The binder covered a patch of pyruvate formate-lyase 1-activating enzyme where loops bearing tryptophan and leucine lie beside a helical stretch with tyrosine, asparagine and another leucine.

Target: MKNLRYRHEEVVWLEVPGEVSLAYHITGCPLRCKGCHSADTWKVGSGKLLTPEHFSKQLQQYKNLITCVLFMGGEWLPEQLLTYLQLAQEADLKTCLYTGFEKEQVPAELLPLLDYLKTGPWIPERGGLDNPTTNQRFISQRSGVLLNHLFHPTLRKE

Starting 66-residue minibinder: SLERRLEEAVEFFKKRGYSYKYNFSKLSDRAKEELRRVLRMFKENQENEEILKIIAEELRKVLEEQ

Co-folded model of the target and the binder:
Amino acid sequence: MKNLRYRHEEVVWLEVPGEVSLAYHITGCPLRCKGCHSADTWKVGSGKLLTPEHFSKQLQQYKNLITCVLFMGGEWLPEQLLTYLQLAQEADLKTCLYTGFEKEQVPAELLPLLDYLKTGPWIPERGGLDNPTTNQRFISQRSGVLLNHLFHPTLRKE
Amino acid sequence: SLERRLEEAVEFFKKRGYSYKYNFSKLSDRAKEELRRVLRMFKENQENEEILKIIAEELRKVLEEQ
């Protein structure tokens, strides 16, 4: 049985607008859309094993800080990811997935368990969510509303 | 006020070895909104040292946005 593994577990404040998220940077992505990167050299067997016991312990430890769990990747193991999304919802946390796939390529069983979804491969010349030219989409799954504007900087004093 | 709440948090973390450099009047509206979130979490977590470390580092990031 293949299990989710992660390179980083961290609390992030900006990646899901309006939420404080416990983020897992999932390893082992099978995508070749940016396959020129060294990502291929670290993916097989890399990272720490994610377990339901560890995950639930971390959710309890951070319950007074976090409002959301963010998975950066992991949709290629949908049965495993489904388990963790369910655990997050049982802990009254919102859920978010960052994927390099388009939404139509995301396993359909995951979609009802997501409050937020970021889709689209990284295309360097189009930039990320903070850039109006981006191909990437950040969507509230509950309302269907595109939220990319929440990543754009306001006027700055410089 | 937001500035007073910030001063209280900065003094609290100074006793724990953190140091912050900032100019409150130069914080952007976006930075002030993030600061409000950080200070709310600070107030709600004053008994949790591991969470306080996370908050201290986020406070530094928000204040040192240039």

The binder's second and third helices faced target Trp13, Leu14, Tyr62, Asn64 and Leu65. All structures and binding changes here were computed, not measured. Each step swapped binder residues in the running best, and swaps were carried forward only where noted.

## Step 1: p.Glu58Ile

Binder Glu58, in helix 3, rested against target Trp13. Against the running best, the p.Glu58Ile variant lost heavily on predicted affinity. No reliable pose emerged, so contacts cannot explain the loss.

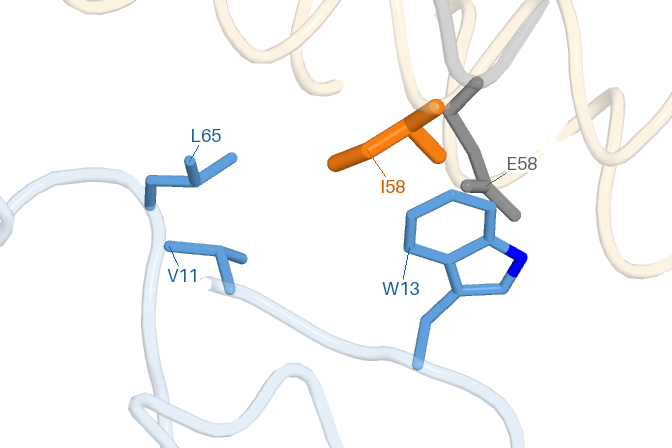
Binder p.Glu58Ile, old side chain gray and new orange, with target Val11, Trp13 and Leu65 in blue. In every panel, a dashed line is a polar contact in that particular model; the description keeps to bonds found in a majority of the models.

## Step 2: p.Arg30Ser, p.Val38Ser, p.Glu58Ala

In binder helix 2, Arg30 hydrogen-bonded to the target's His152 backbone, while Val38 joined Glu58 against target Trp13. Modelled binding after these swaps was far weaker. The binder could not be placed with confidence. Shorter side chains may have uncovered Trp13, but no single swap can be blamed.

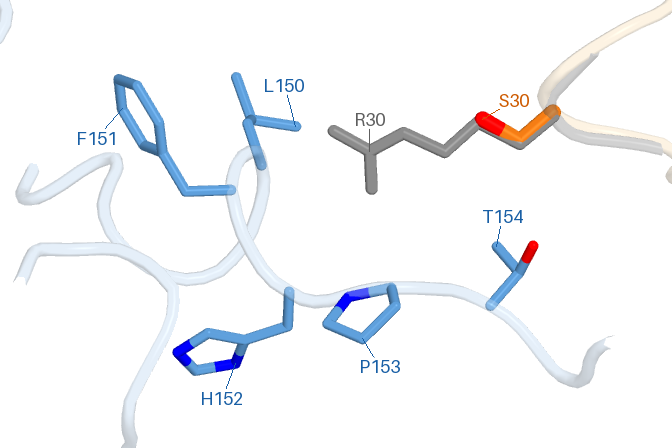
Binder p.Arg30Ser, overlaid on the earlier pose, with target Phe151, His152 and Pro153.

## Step 3: p.Arg30Asn, p.Val38Ile, p.Glu58Arg

The same binder trio, touching target His152 and Trp13, changed again. What these swaps did, basically, was reduce predicted binding. Asn30 only grazed target Arg156 and Ile38 hardly reached Trp13, though Arg58 lay against that ring. The missing hydrogen bond and looser packing may both have mattered.

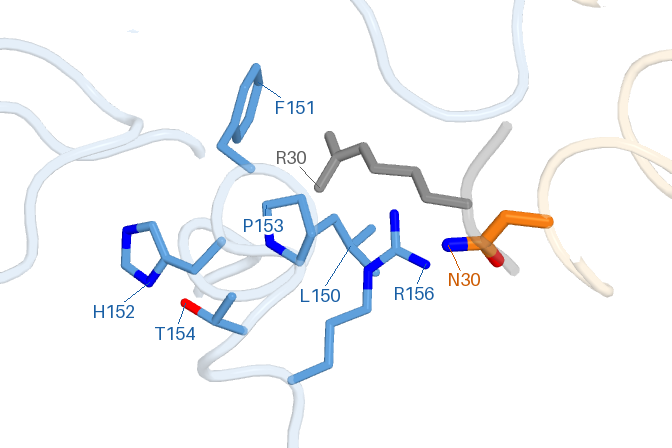
Binder p.Arg30Asn with target His152 and Arg156.

## Step 4: p.Arg30Lys, p.Glu44Leu, p.Asn45Asp

Binder Arg30 bonded to target His152, Glu44 in helix 2 brushed target Asn64, and loop residue Asn45 nestled against Asn64, hydrogen-bonding to its backbone. Against the running best, this variant lost on computed affinity. It docked differently, with Lys30 on target Gln61 and Tyr62 and no lasting contact from Leu44 or Asp45. Losing both backbone bonds perhaps unmoored it.

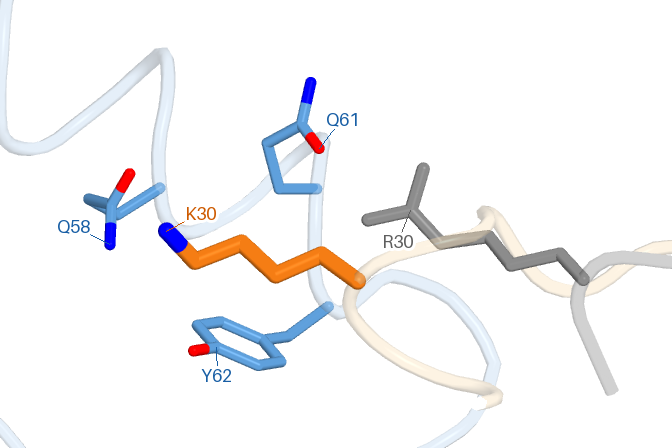
Binder p.Arg30Lys with target Gln61 and Tyr62, the old binder overlaid on the new pose.

## Step 5: p.Arg37Leu

Binder Arg37, in helix 2, hydrogen-bonded to the backbone of target Trp13 and Glu19. Predicted binding after p.Arg37Leu was stronger, and the swap was kept. Leu37 settled against target Trp13 and Val20. Binder Met41 gained target Val20 and binder Ile55 gained target Leu65, while binder Ile54 left target Val11. Burying nonpolar surface probably outweighed hydrogen bonds that water could also supply.

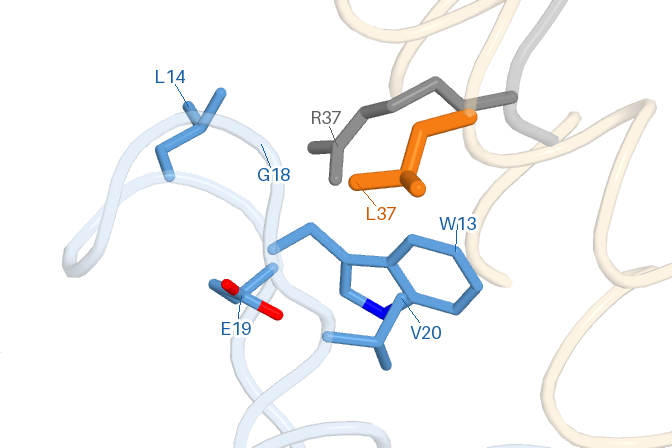
Binder p.Arg37Leu with target Trp13, Glu19 and Val20.

## Step 6: p.Glu58Met

Binder Glu58 still leaned on target Trp13. What p.Glu58Met did, basically, was sharply reduce expected binding. Methionine kept that contact, but binder Leu37, Val38 and Met41 all lost theirs with the ring, suggesting that it disturbed the surrounding fit.

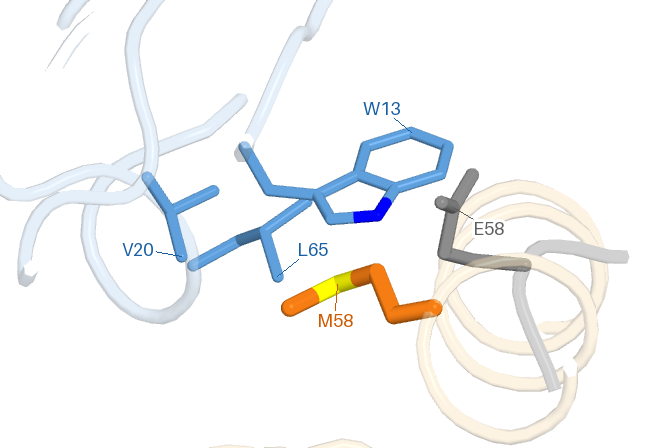
Binder p.Glu58Met with target Trp13, Val20 and Leu65.

## Step 7: p.Glu33Leu

Binder Glu33, in helix 2, had no consistent target partner. Against the running best, the p.Glu33Leu variant lost on modelled affinity. Leucine skimmed target Leu14, Pro153 and Thr154, while binder Asp29 and Ile51 picked up target Pro153 and Asn64, respectively. Those added contacts do not explain the decline.

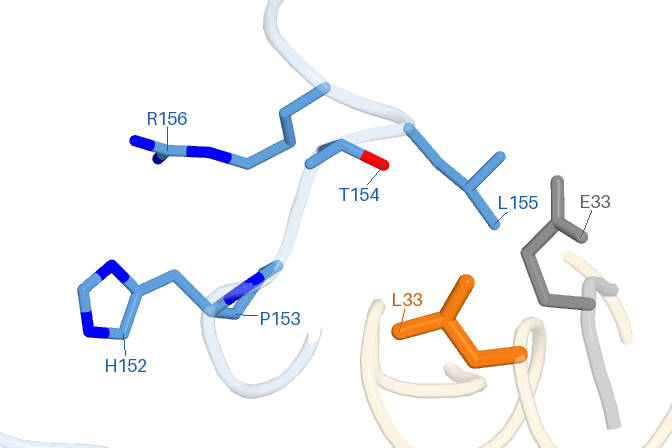
Binder p.Glu33Leu with target Pro153 and Thr154.

## Step 8: p.Met41Trp

From helix 2, binder Met41 spanned target Trp13, Val20 and Leu65. Computed binding after p.Met41Trp was much weaker. Trp41 met target Val11, Trp13 and Leu65 in a shifted pose. Binder Arg30 and Glu33 reached target Leu14, and Arg30 salt-bridged target Glu15, but binder Leu37 left Val20 and binder Asn45 released target Asn64. The bulky ring likely levered the binder out of place.

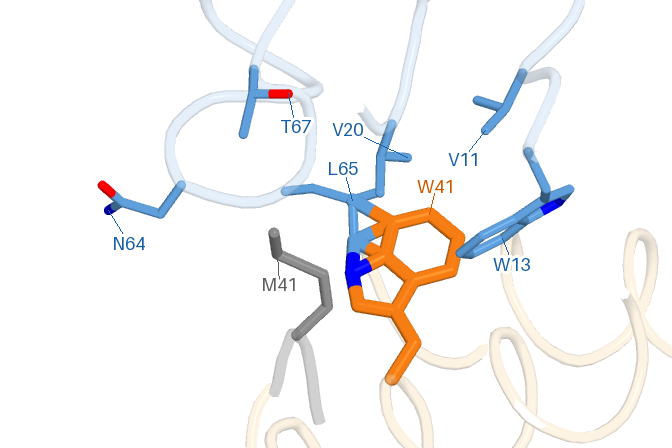
Binder p.Met41Trp with target Val11, Trp13, Val20 and Leu65.

## Step 9: p.Val38Thr

Binder Val38 sat against target Trp13. What p.Val38Thr did, basically, was cut predicted binding severely. Threonine scarcely met the ring. It resembles valine in shape, so trading a methyl for a hydroxyl probably spoiled a nonpolar contact.

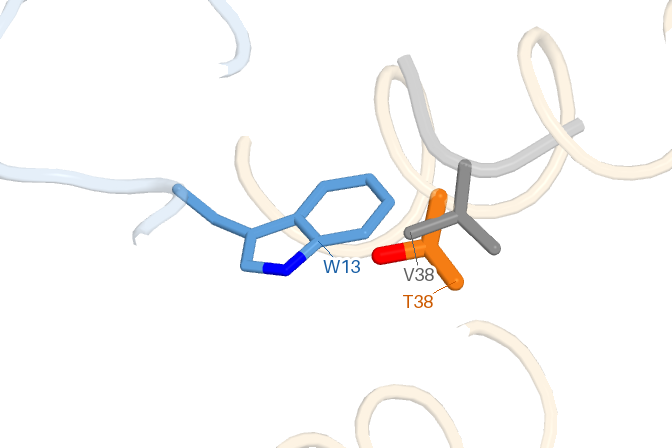
Binder p.Val38Thr with target Trp13.

## Step 10: p.Ile54Lys

Binder Ile54, in helix 3, covered target Tyr62 and Leu65. Against the running best, the p.Ile54Lys variant lost badly on expected affinity. Lysine reached both, but packing lapsed between binder Asn45 and target Asn64, and between binder Ile55 and Leu65. A charge presumably suited this greasy patch poorly.

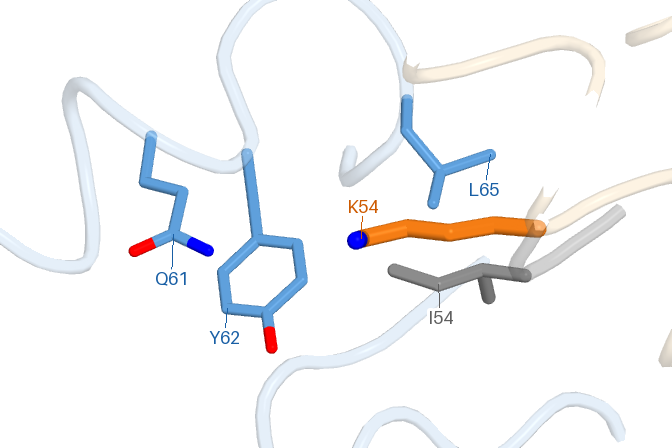
Binder p.Ile54Lys with target Tyr62 and Leu65.

## Step 11: p.Asn45Asp

Binder Asn45, hydrogen-bonded to the target's Asn64 backbone, now changed alone. Modelled binding after p.Asn45Asp was far weaker. The pose moved, leaving Asp45 just brushing Asn64. Aspartate lacks asparagine's amide donor, which plausibly cost the bond.

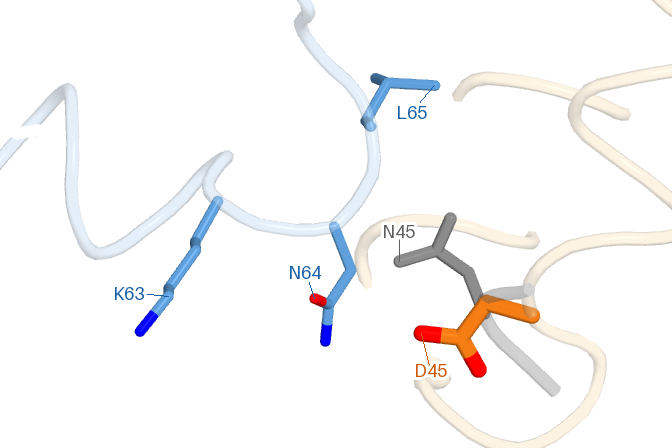
Binder p.Asn45Asp with target Lys63, Asn64 and Leu65.

## Step 12: p.Glu44Lys

Binder Glu44 made only glancing contact with target Asn64. What p.Glu44Lys did, basically, was boost predicted binding, so it joined p.Arg37Leu. Lysine stayed equally peripheral, but binder Arg30 gained target Phe151 and binder Ile55 gained target Trp13. The charge reversal may have helped indirectly; lysine's own contacts offer no explanation.

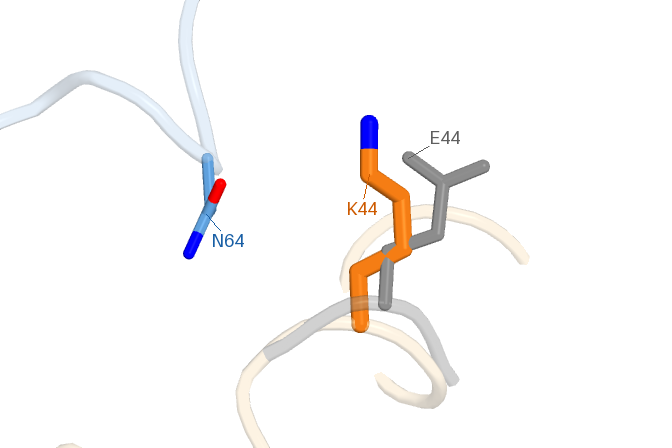
Binder p.Glu44Lys with target Asn64.

## Step 13: p.Arg5Glu, p.Asp29Tyr, p.Glu34His

Binder Arg5 in helix 1 and Asp29 in helix 2 lacked steady partners, while Glu34, also in helix 2, touched target Leu14. Against the running best, this variant won on computed affinity, and all three swaps stayed. Tyr29 lay on target Thr154, His34 retained Leu14, Glu5 remained unengaged, and binder Leu37 lost target Gly18. Tyrosine may have widened the interface, though no swap was tested alone.

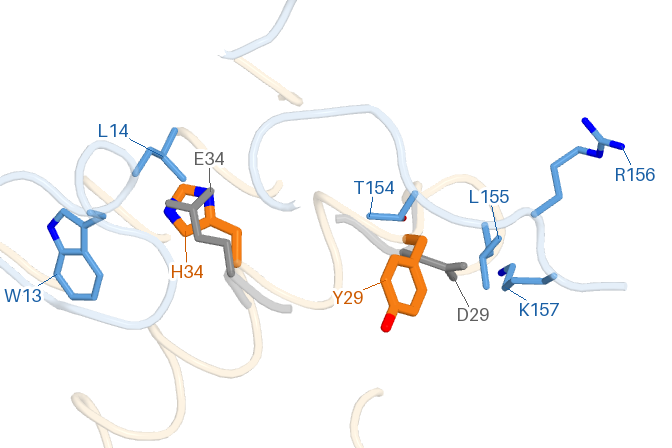
Binder p.Glu34His and p.Asp29Tyr with target Leu14 and Thr154.

## Step 14: p.Val38Leu

Binder Val38 still abutted target Trp13. Expected binding after p.Val38Leu was much weaker. Leucine maintained the contact, while binder His34 gained Trp13 and binder Leu37 regained target Gly18. The contacts leave the loss unexplained, though the site may fit only a compact nonpolar residue.

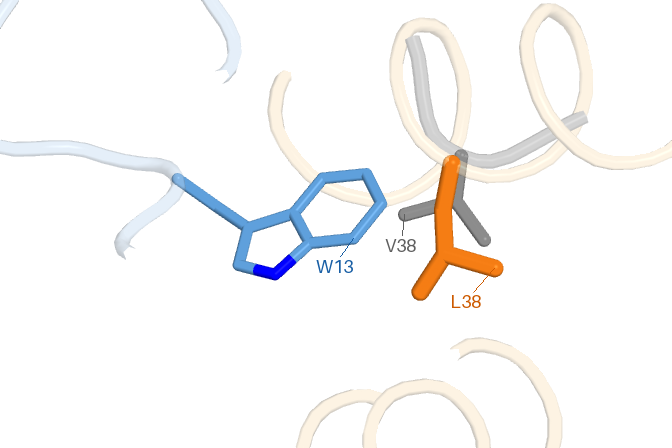
Binder p.Val38Leu with target Trp13.

## Step 15: p.Asn45Gln

Binder Asn45 tied the loop to the target's Asn64 backbone. What p.Asn45Gln did, basically, was greatly reduce modelled binding. Glutamine merely grazed Asn64, although binder Leu37 picked up target Gly18. The extra methylene likely put the amide out of bonding position.

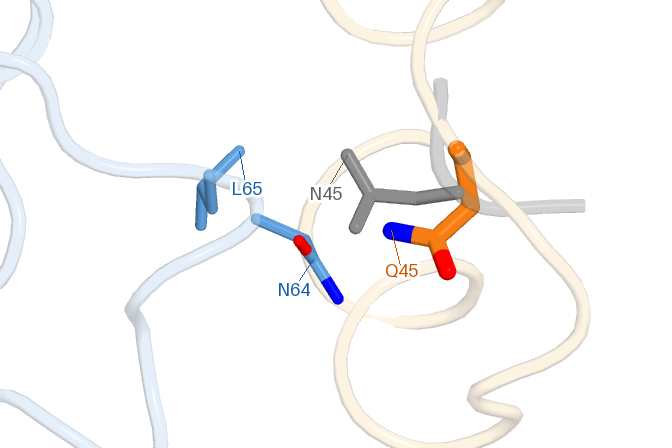
Binder p.Asn45Gln with target Asn64 and Leu65.

## Step 16: p.Ile54Ser

Binder Ile54 lay across target Tyr62 and Leu65. Against the running best, the p.Ile54Ser variant lost by a wide margin on predicted affinity. Serine retained only a faint touch on Leu65. Together with the lysine result, this suggested a need for nonpolar bulk.

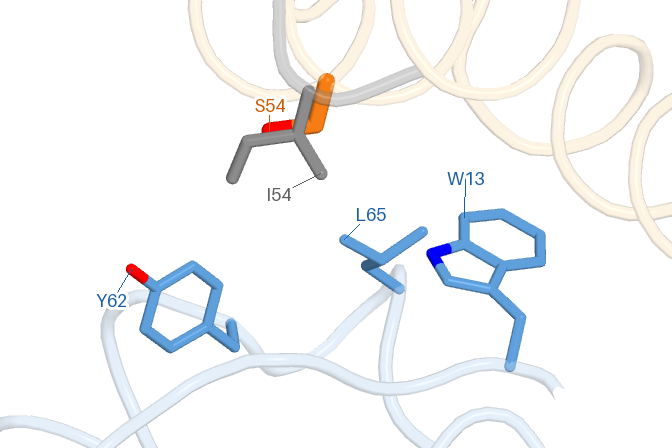
Binder p.Ile54Ser with target Trp13, Tyr62 and Leu65.

## Step 17: p.Glu50Asp

Binder Glu50, in helix 3, just reached target Gln61. Computed binding after p.Glu50Asp was about the same, and the running best stood. The shorter aspartate had no stable partner, and binder Leu37 regained target Gly18. The Gln61 contact probably contributed little.

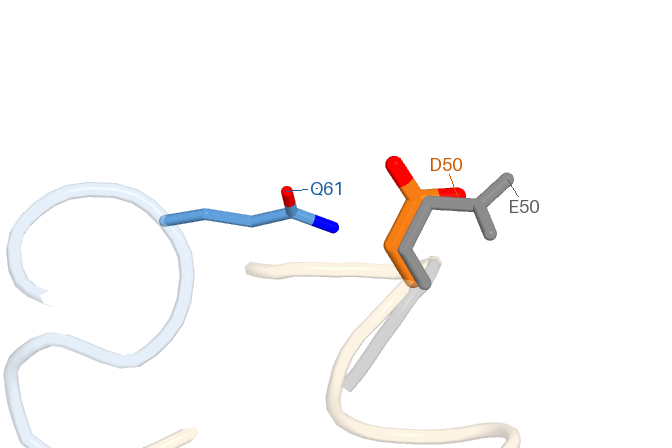
Binder p.Glu50Asp with target Gln61.

## The resulting design

The overall best carried p.Arg5Glu, p.Asp29Tyr, p.Glu34His, p.Arg37Leu and p.Glu44Lys. It was predicted to bind far better than the start, with a confidently modelled interface.

Final sequence: SLERELEEAVEFFKKRGYSYKYNFSKLSYRAKEHLRLVLRMFKKNQENEEILKIIAEELRKVLEEQ

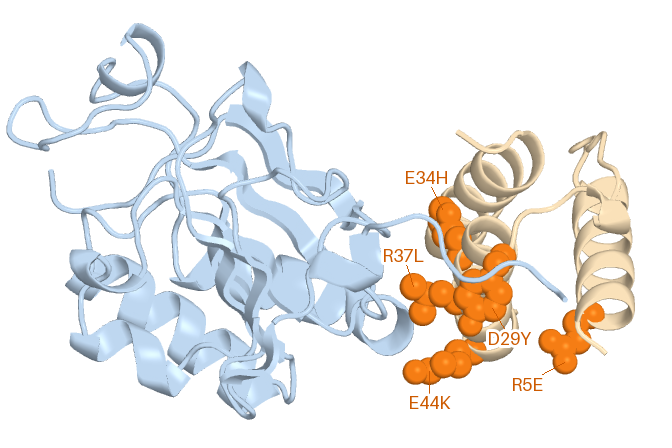
The whole final complex, target pale blue and binder pale orange, with side chains changed from the start as orange spheres.

## What this target wants

The predictions favored a close-fitting nonpolar face over target Trp13, Val20, Tyr62 and Leu65. On the binder, that meant leucine rather than arginine at 37, compact valine at 38, flexible methionine rather than tryptophan at 41, and isoleucine at 54. Binder Ile51 and Ile55 completed the face but were never varied.

Two polar binder residues also appeared important: Asn45, with the length and amide to bond to the target's Asn64 backbone, and Glu58 beside target Trp13, where both isoleucine and methionine fared much worse. At the binder's rim, the predictions preferred Lys44 to glutamate and Glu33 to leucine, while Tyr29 and His34 were supported only as a package with Glu5.

They argued against added polarity or bulk at binder position 38, a large ring at 41, charged or small polar residues at 54, and even close relatives of asparagine at 45.